The target is ribonuclease VapC from Spirochaetae bacterium HGW-Spirochaetae-7.

Target sequence: MNSFVLDTSALLAHYREEPGFDRVQRILEDDTAEISIVAVSIAEMARKLVTIGADIDSARSVALAYANLAASIIPVDTALSVRALELGYACASRIPLVDAFIAAGVSLIDATLIHRDAHFNEIPGDLLKWENLD

Starting minibinder: MKFIFDEELIKYFDILNEYKELYQSGDLTEEDLDELEEIIDEFGKKYPHFRGFYRKILKKARRKVEEQQ

Modelled complex:
């Protein structure tokens, strides 16, 4: 059983049919794949959709639809926040806090992160497994 | 240039999100599942990328409703 976390950038790549769409589609179709999303990605996805012109209700509907495709939603709690701190300070350069929360969720469940966000490439590979869709 | 949102897809998402809420609250009935299956079949013809996901979700929902009986 392969465990994946889809980053916000992977969700958007699938919804908007951007580069990486085919890889995300194969993961979503794979019955042996266990798919999780970190809770902050729901809000981040909706906010990015509003930025490109969606009304808030439509953005919420799309973000929830993608969250509902996952087997589980990883909540933002104390453990995730402490892990996000640890991972953020392991990087040579500062990464956005939202990305650190997503990486923490991946680390806590020992999953592979699927992403198109170069910030995740800053995280040492021995601390986090990731696959860049670019 | 503005991304063009597919309003029909979003309407399906609204409907499917409502069924997920019923699933999570334990309020789905067998009649709801029959209606959901018809919706998923129609949706999957128009939006094939999502068909497999929602058929998988329907299968899980039927199992849960059977377990509640």
């Amino acid at each position: 059983m392969n465990s994946f976390v889809l980053d916000t950038s992977a969700l958007l790549a699938h919804y908007r049919e951007e580069p990486g769409f085919d890889r995300v589609q194969r993961i979503l179709e794979d019955d042996t794949a266990e798919i999780s999303i970190v809770a902050v990605s729901i809000a981040e996805m909706a906010r990015k959709l509003v930025t490109i012109g969606a009304d808030i209700d439509s953005a919420r509907s799309v973000a929830l639809a993608y969250a509902n495709l996952a087997a589980s939603i990883i909540p933002v709690d104390t453990a995730l926040s402490v892990r996000a701190l640890e991972l953020g300070y392991a990087c040579a350069s500062r990464i956005p806090l939202v990305d650190a929360f997503i990486a923490a969720g991946v680390s806590l469940i020992d999953a592979t992160l699927i992403h198109r966000d170069a910030h995740f490439n800053e995280i040492p590979g021995d601390l986090l497994k990731w696959e860049n869709l670019d | 240039m503005k991304f063009i949102f597919d309003e029909e897809l979003i309407k399906y998402f609204d409907i499917l999100n409502e069924y997920k809420e019923l699933y999570q609250s334990g309020d789905l009935t067998e009649e709801d599942l029959d209606e959901l299956e018809e919706i998923i079949d129609e949706f999957g013809k128009k939006y094939p990328h999502f068909r497999g996901f929602y058929r998988k979700i329907l299968k899980k929902a039927r199992r849960k409703v059977e377990e509640q009986q």

Every structure and binding outcome here is a computer prediction, not a measurement.

## Trial 1: positions 5, 53 and 54

Problem: The starting binder is our first template. Its loop residue Phe5 touches target Tyr15, Ile52, Gly53 and Ala54. In its third helix, Phe53 meets target Leu28, Glu29 and Leu69, and Tyr54 also meets Leu69. Do Phe5→Asp, Phe53→Val and Tyr54→Phe damage the interface?

Solution: Yes, predicted binding suffers badly, so the template stays. Val53 and Phe54 still reach the target's Leu69, but Asp5 finds no lasting partner. A charged group probably suits that largely nonpolar patch poorly.

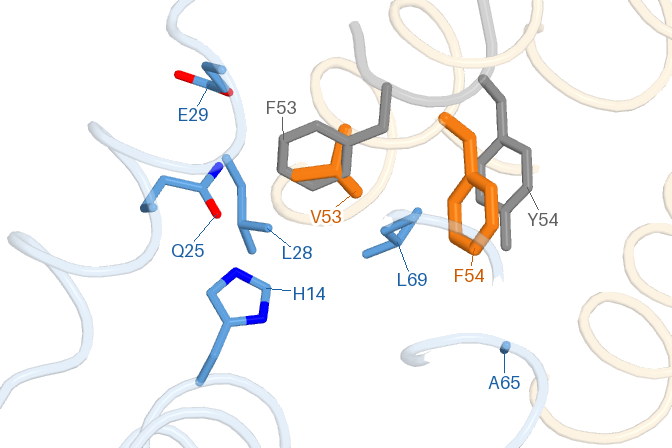
Phe53→Val and Tyr54→Phe near target Leu28, Glu29 and Leu69, with old side chains gray, new ones orange and target residues blue. Here and below, any dashes link polar atoms that lie close in one sampled model; some don't hold up in repeat predictions, and the text doesn't count them.

## Trial 2: positions 3, 20 and 53

Problem: Binder Phe3, in a loop, touches target Tyr15, Arg16 and Ile52, while Lys20, in the first helix, meets target Asn68. Statement: Phe3→Asp, Lys20→Met and Phe53→Val would impair recognition. True?

Solution: Not true; predicted recognition improves, and this becomes the template. Asp3 lets go, but binder Ile4 takes over target Ile52. Met20 keeps target Asn68, and Val53 keeps target Leu28 and Leu69. The contacts don't clearly explain the gain, though Val53 now looks an unlikely culprit for trial 1.

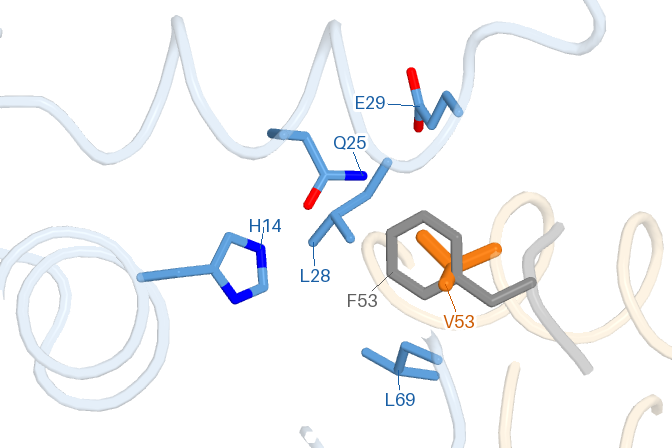
Phe53→Val beside target Leu28, Glu29 and Leu69.

## Trial 3: positions 50 and 56

Problem: Binder Phe50, in a loop, touches target His14 and Tyr66. Lys56, in the third helix, lies by target Asp30 and Asp31 and hydrogen-bonds to the backbone of Leu28 and Asp30. Can a variant with Phe50→Tyr and Lys56→Arg out-bind the template?

Solution: Yes, it is predicted to, and it becomes the template. Tyr50 hydrogen-bonds to target Tyr15's backbone. Arg56 bonds to the target backbone at Ile27, Leu28, Asp30 and Ala33 while resting against Leu28, Ile35 and Leu69. Arginine's broad guanidinium group can serve several carbonyls at once, which plausibly helps, although the substitutions share the credit.

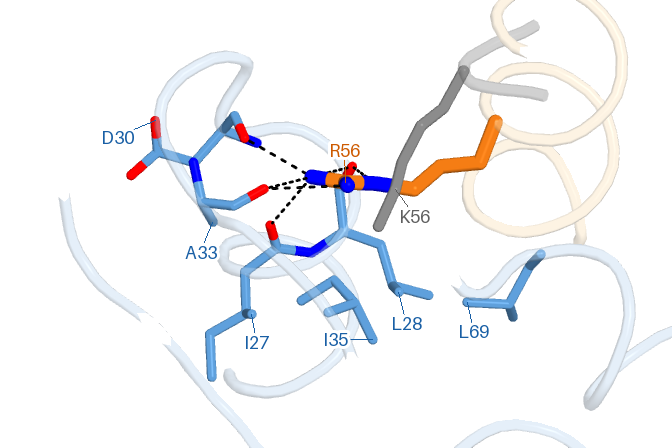
Lys56→Arg among target Ile27, Leu28, Asp30 and Ala33, with the old binder overlaid on the new pose.

## Trial 4: positions 5, 20 and 49

Problem: Binder Phe5 now covers target Gly53 and Ala54, and Met20 meets target Asn68. Loop residue His49 hydrogen-bonds to target Glu17 and touches Phe21. Do Phe5→Ser, Met20→Ile and His49→Arg harm the interface?

Solution: Yes, binding likely suffers, and the template stays. Ile20 keeps its contact and Arg49 forms a salt bridge with target Glu17, but Ser5 disengages. Losing the ring may cost more than the bridge repays.

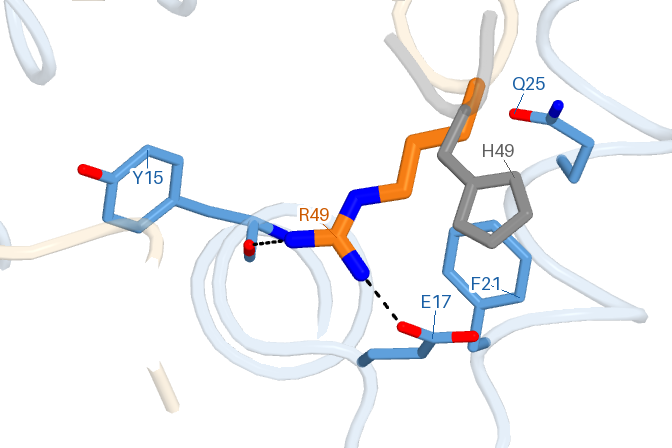
His49→Arg near target Tyr15, Glu17 and Phe21.

## Trial 5: positions 4 and 56

Problem: Binder Ile4, in the opening loop, touches target Tyr15 and Ile52, while Arg56 grips the target backbone around Leu28. Statement: Ile4→Leu and Arg56→Trp would impair recognition. True?

Solution: True, predicted recognition is severely impaired, so neither is kept. Leu4 preserves its contacts, but Trp56 only grazes the target. A rigid indole apparently cannot replace arginine's hydrogen bonds.

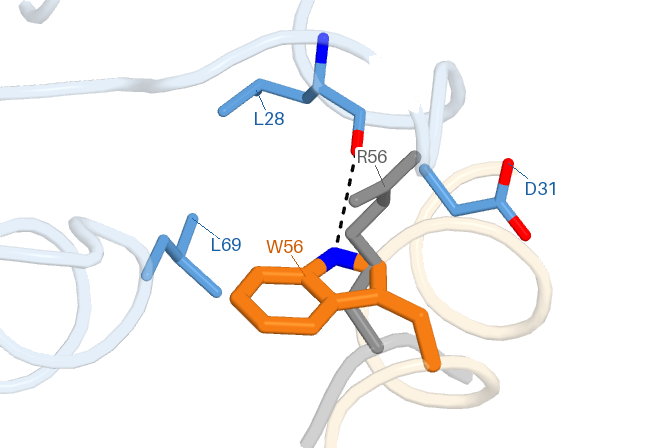
Arg56→Trp near target Leu28, Asp31 and Leu69, with the old binder overlaid on the new pose.

## Trial 6: positions 4 and 49

Problem: Binder Ile4 and His49 use their backbones to hydrogen-bond to target Tyr15 and Gln25, respectively. Can Ile4→Met with His49→Leu out-bind the template?

Solution: No, the predictions roughly tie, and the template stays. Both backbone bonds survive, as does the packing. Leu49 gives up the hydrogen bond to target Glu17, suggesting that it is dispensable.

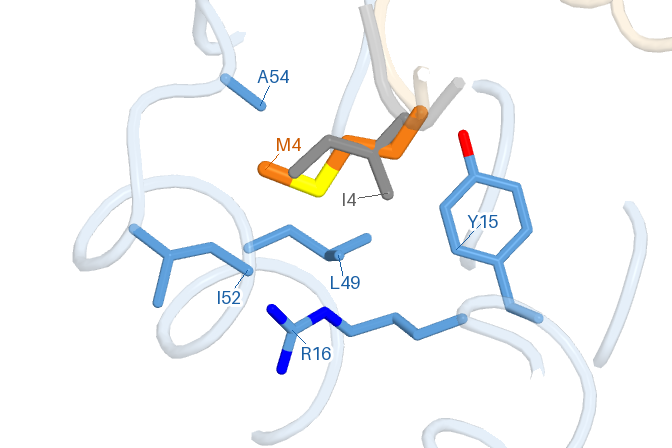
Ile4→Met near target Tyr15 and Ile52.

## Trial 7: positions 5, 10 and 52

Problem: Binder Phe5 covers target Gly53 and Ala54. Ile10, in the first helix, touches target Ser58, and Gly52, in the third, makes a backbone hydrogen bond to target Gln25. Do Phe5→Asn, Ile10→Phe and Gly52→Tyr damage the interface?

Solution: Yes, modelled binding weakens, and the template stands. Phe10 adds target Val62, but Asn5 disengages and Tyr52 trades the backbone bond for contact with target Glu29. Either loss could matter.

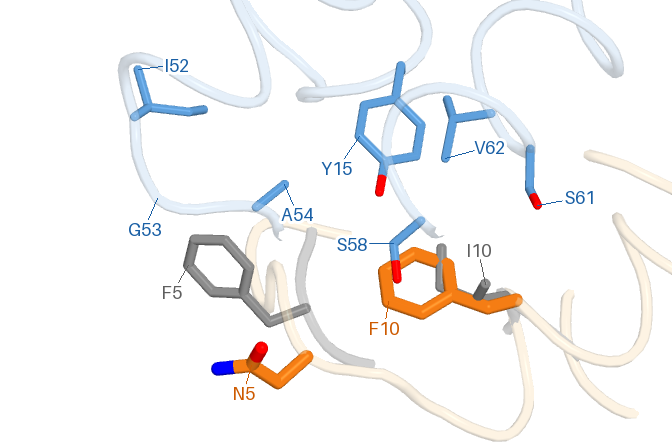
Ile10→Phe and Phe5→Asn near target Gly53, Ala54, Ser58 and Val62.

## Trial 8: positions 13, 14 and 51

Problem: In the binder's first helix, Phe13 touches target Tyr15, Val62 and Ala65, and Asp14 hydrogen-bonds to target Ser61. In its third, Arg51 forms a salt bridge with target Glu29. Statement: Phe13→Gln, Asp14→Glu and Arg51→Ile would impair recognition. True?

Solution: True, predicted recognition drops sharply, and all are discarded. Gln13 retains only target Ala65, Glu14 just brushes target Ser61, and Ile51 loses contact. Nonpolar packing and polar pairing go together, so the blame cannot be divided.

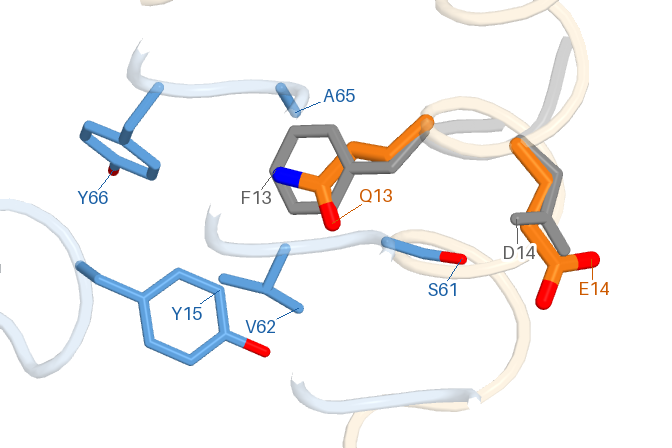
Phe13→Gln and Asp14→Glu facing target Tyr15, Ser61, Val62 and Ala65.

## Trial 9: positions 2 and 56

Problem: Binder Lys2, in the opening loop, touches target Glu17, and Arg56 bonds to the target backbone. Can Lys2→Gln with Arg56→Phe out-bind the template?

Solution: No, it falls short in the prediction and is dropped. Gln2 disengages, and Phe56 touches only target Asp31. A phenyl ring has no hydrogen-bond donors, which probably makes it a poor substitute here.

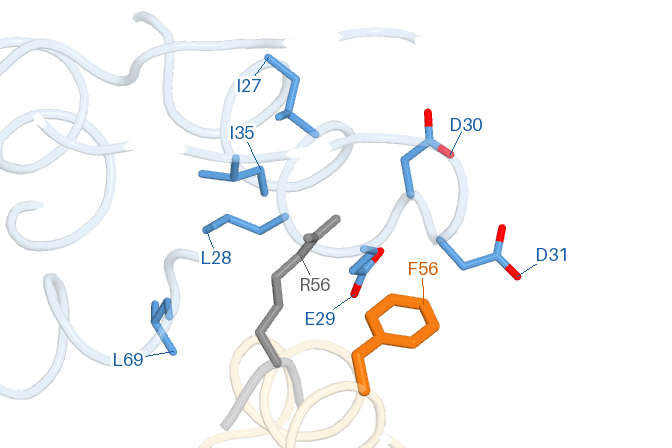
Arg56→Phe near target Leu28, Asp30 and Asp31.

## Trial 10: positions 10 and 51

Problem: Binder Ile10 meets target Ser58, while Arg51 lies along target Gln25 and pairs with Glu29. Do Ile10→Ala and Arg51→His hurt the interface?

Solution: Yes, binding likely suffers, so the template stays. Ala10 still reaches target Ser58, but binder Ile4 loses its contacts. His51 also disengages, probably because it is shorter than arginine and mostly uncharged.

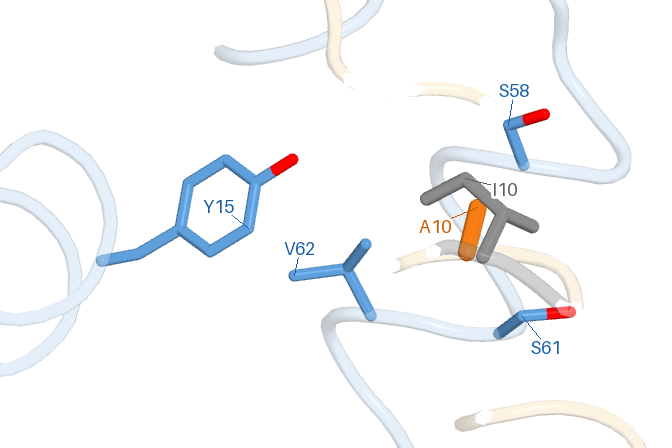
Ile10→Ala near target Ser58 and Val62.

## Trial 11: positions 51, 56 and 60

Problem: Along the binder's third helix, Arg51 pairs with target Glu29, Arg56 grips the backbone around target Leu28, and Lys60 bonds to the backbone of target Asn68 and Ala70. Statement: Arg51→Thr, Arg56→Lys and Lys60→Arg would impair recognition. True?

Solution: True, computed recognition declines, and the template stays. Thr51 disengages, Lys56 misses target Ile27 and Ala33, and Arg60 only skims target Asp31 and Ala33. Charge alone seems not to preserve these contacts; shape matters too.

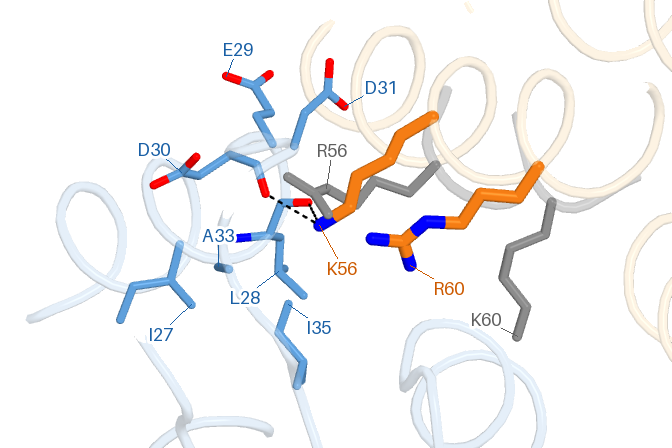
Arg56→Lys and Lys60→Arg near target Leu28, Asp30, Asp31 and Ala33, with the old binder overlaid on the new pose.

## Trial 12: positions 13 and 20

Problem: Binder Phe13 spans target Tyr15, Val62 and Ala65, and Met20 meets target Asn68. Can Phe13→His with Met20→Leu out-bind the template?

Solution: No, it is predicted to fall far short and is dropped. Leu20 keeps its contact, but His13 holds only target Ala65. The smaller, more polar ring likely fills this hydrophobic spot poorly.

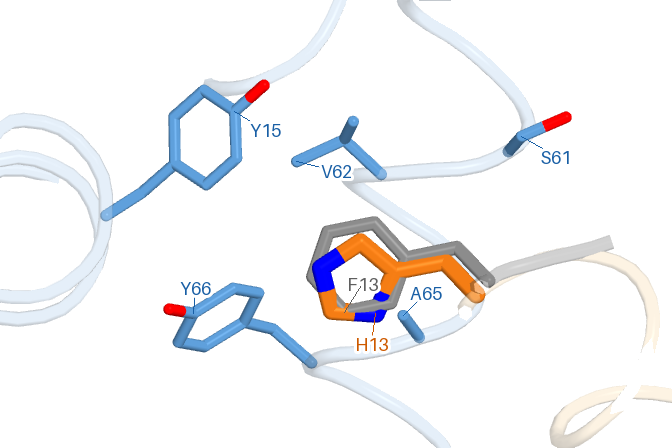
Phe13→His facing target Tyr15, Val62 and Ala65.

## Trial 13: positions 2 and 9

Problem: Binder Lys2 touches target Glu17, and Leu9, in the first helix, grazes target Tyr15. Do Lys2→His and Leu9→Trp damage the interface?

Solution: Yes, binding is expected to suffer, and the template stays. His2 disengages. Trp9 settles against target Tyr15, but binder Tyr50 stops packing there, so the added bulk may disturb an existing fit.

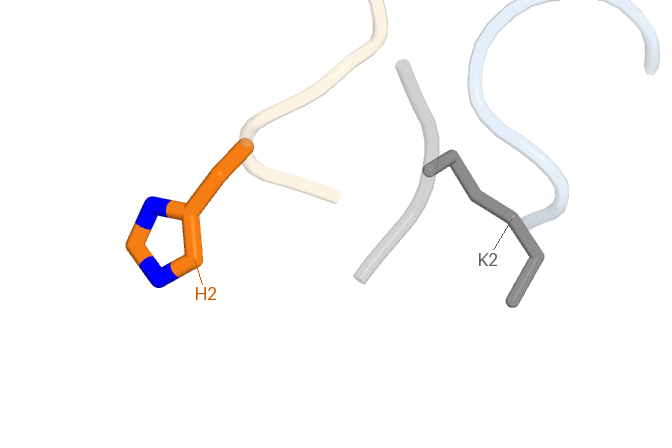
Lys2→His, with the old binder overlaid on the new pose and no target residue near enough to draw.

## Trial 14: positions 10, 53 and 60

Problem: Binder Ile10 meets target Ser58, Val53 touches target Ala65, Tyr66 and Leu69, and Lys60 bonds to target Asn68 and Ala70. Statement: Ile10→Pro, Val53→Ile and Lys60→Arg would impair recognition. True?

Solution: True, predicted recognition weakens, and none is kept. Pro10 retains target Ser58, Ile53 touches target Leu28 and Leu69, and Arg60 switches to target Asp31's backbone. That switch may hurt, and proline may distort the helix.

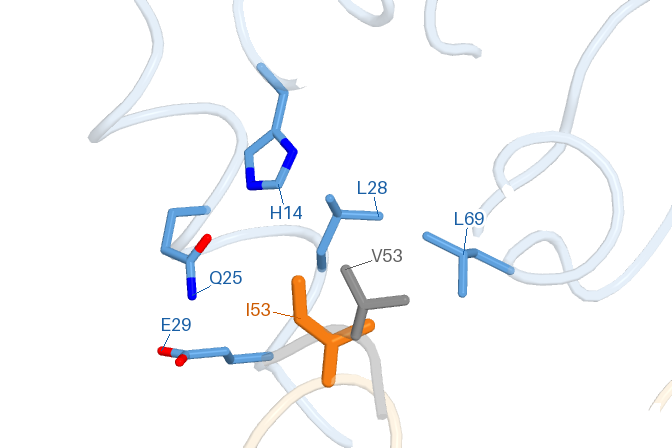
Val53→Ile near target Leu28 and Leu69, with the old binder overlaid on the new pose.

## Trial 15: positions 5 and 48

Problem: Binder Phe5 covers target Gly53 and Ala54, and loop residue Pro48 brushes target Gln25. Can Phe5→Trp with Pro48→Arg out-bind the template?

Solution: No, modelled binding is weaker, and the template stays. Trp5 keeps the same partners, while Arg48 finds none. The direct contacts explain little, though losing proline might loosen its loop.

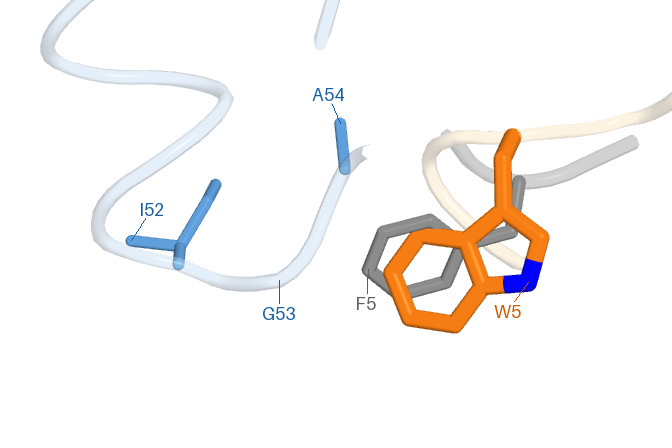
Phe5→Trp beside target Ile52, Gly53 and Ala54.

## Trial 16: positions 10, 53 and 59

Problem: Binder Ile10 meets target Ser58, Val53 sits against target Ala65, Tyr66 and Leu69, and third-helix Lys59 grazes target Asp31. Do Ile10→Met, Val53→Ile and Lys59→Glu damage the interface?

Solution: No, binding likely holds, though without a gain the template stays. Met10 adds target Val62, Ile53 keeps target Tyr66 and Leu69, and Glu59 has no partner. The hydrophobic swaps seem tolerated, and position 59 looks peripheral.

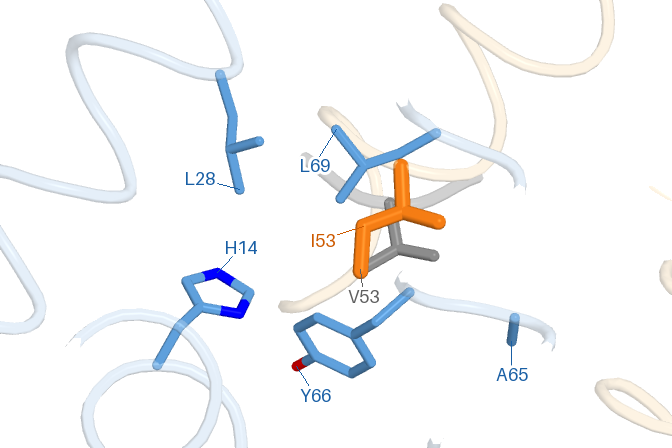
Val53→Ile near target Ala65, Tyr66 and Leu69.

## Trial 17: positions 13, 14 and 60

Problem: Binder Phe13 spans target Tyr15, Val62 and Ala65, Asp14 bonds to target Ser61, and Lys60 to target Asn68 and Ala70. Statement: Phe13→Leu, Asp14→Glu and Lys60→Gln would impair recognition. True?

Solution: True, predicted recognition falls, and the template stands. Glu14 keeps its bond, but Gln60 turns to target Asp31 and Leu13 reaches only target Ala65. Hydrophobicity without phenylalanine's reach may not be enough.

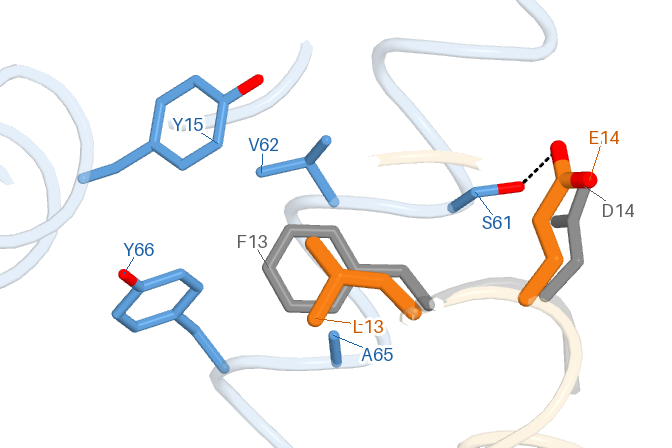
Phe13→Leu and Asp14→Glu facing target Tyr15, Ser61, Val62 and Ala65.

## Trial 18: positions 2 and 53

Problem: Binder Lys2 touches target Glu17, and Val53 meets target Ala65, Tyr66 and Leu69. Can Lys2→Arg with Val53→Ile out-bind the template?

Solution: No, it about ties in the prediction, so the template stays. Arg2 only brushes target Glu17, while Ile53 keeps target Tyr66 and Leu69. This site apparently accepts either branched side chain.

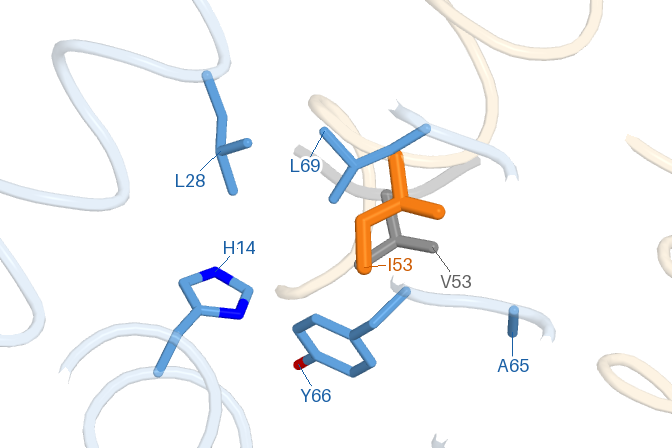
Val53→Ile beside target Tyr66 and Leu69.

## What this target wants

The best design comes from trial 3. It carries Phe3→Asp, Lys20→Met, Phe50→Tyr, Phe53→Val and Lys56→Arg, and its confidently modelled interface is predicted to bind better than the starting one.

Final sequence: MKDIFDEELIKYFDILNEYMELYQSGDLTEEDLDELEEIIDEFGKKYPHYRGVYRRILKKARRKVEEQQ

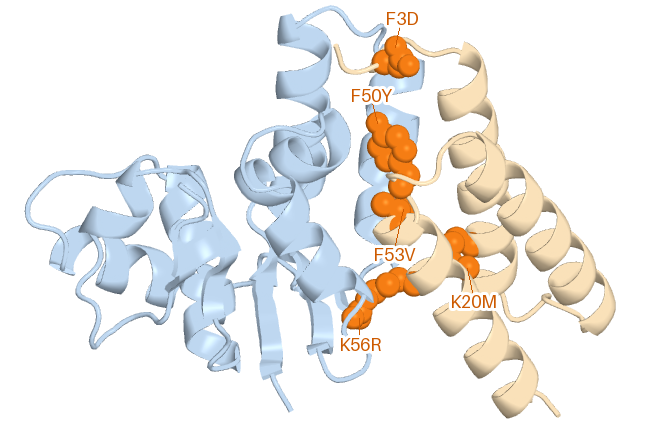
The final complex, with the target pale blue, the binder pale orange and side chains that differ from the start as orange spheres.

Most substitutions came in groups, so individual preferences are inferences. The predictions favor phenylalanine at binder position 13, against target Tyr15, Val62 and Ala65, and at position 5, over target Gly53 and Ala54. They accept isoleucine or methionine at 4 and 10, and valine or isoleucine at 53.

On the polar side, they favor hydrogen bonds to the target's backbone: from binder Arg56 to the stretch between Ile27 and Ala33, from Tyr50 to Tyr15, and from Lys60 to Asn68 and Ala70. Binder Arg51 supplies a positive partner for target Glu29. Binder Asn17, never varied, bonds to target Ser61, Ala65 and Asn68.

The predictions argue against small polar residues at binder position 5, smaller or more polar ones at 13, shorter ones at 51, aromatic rings at 56, and replacing Lys60 with arginine or glutamine.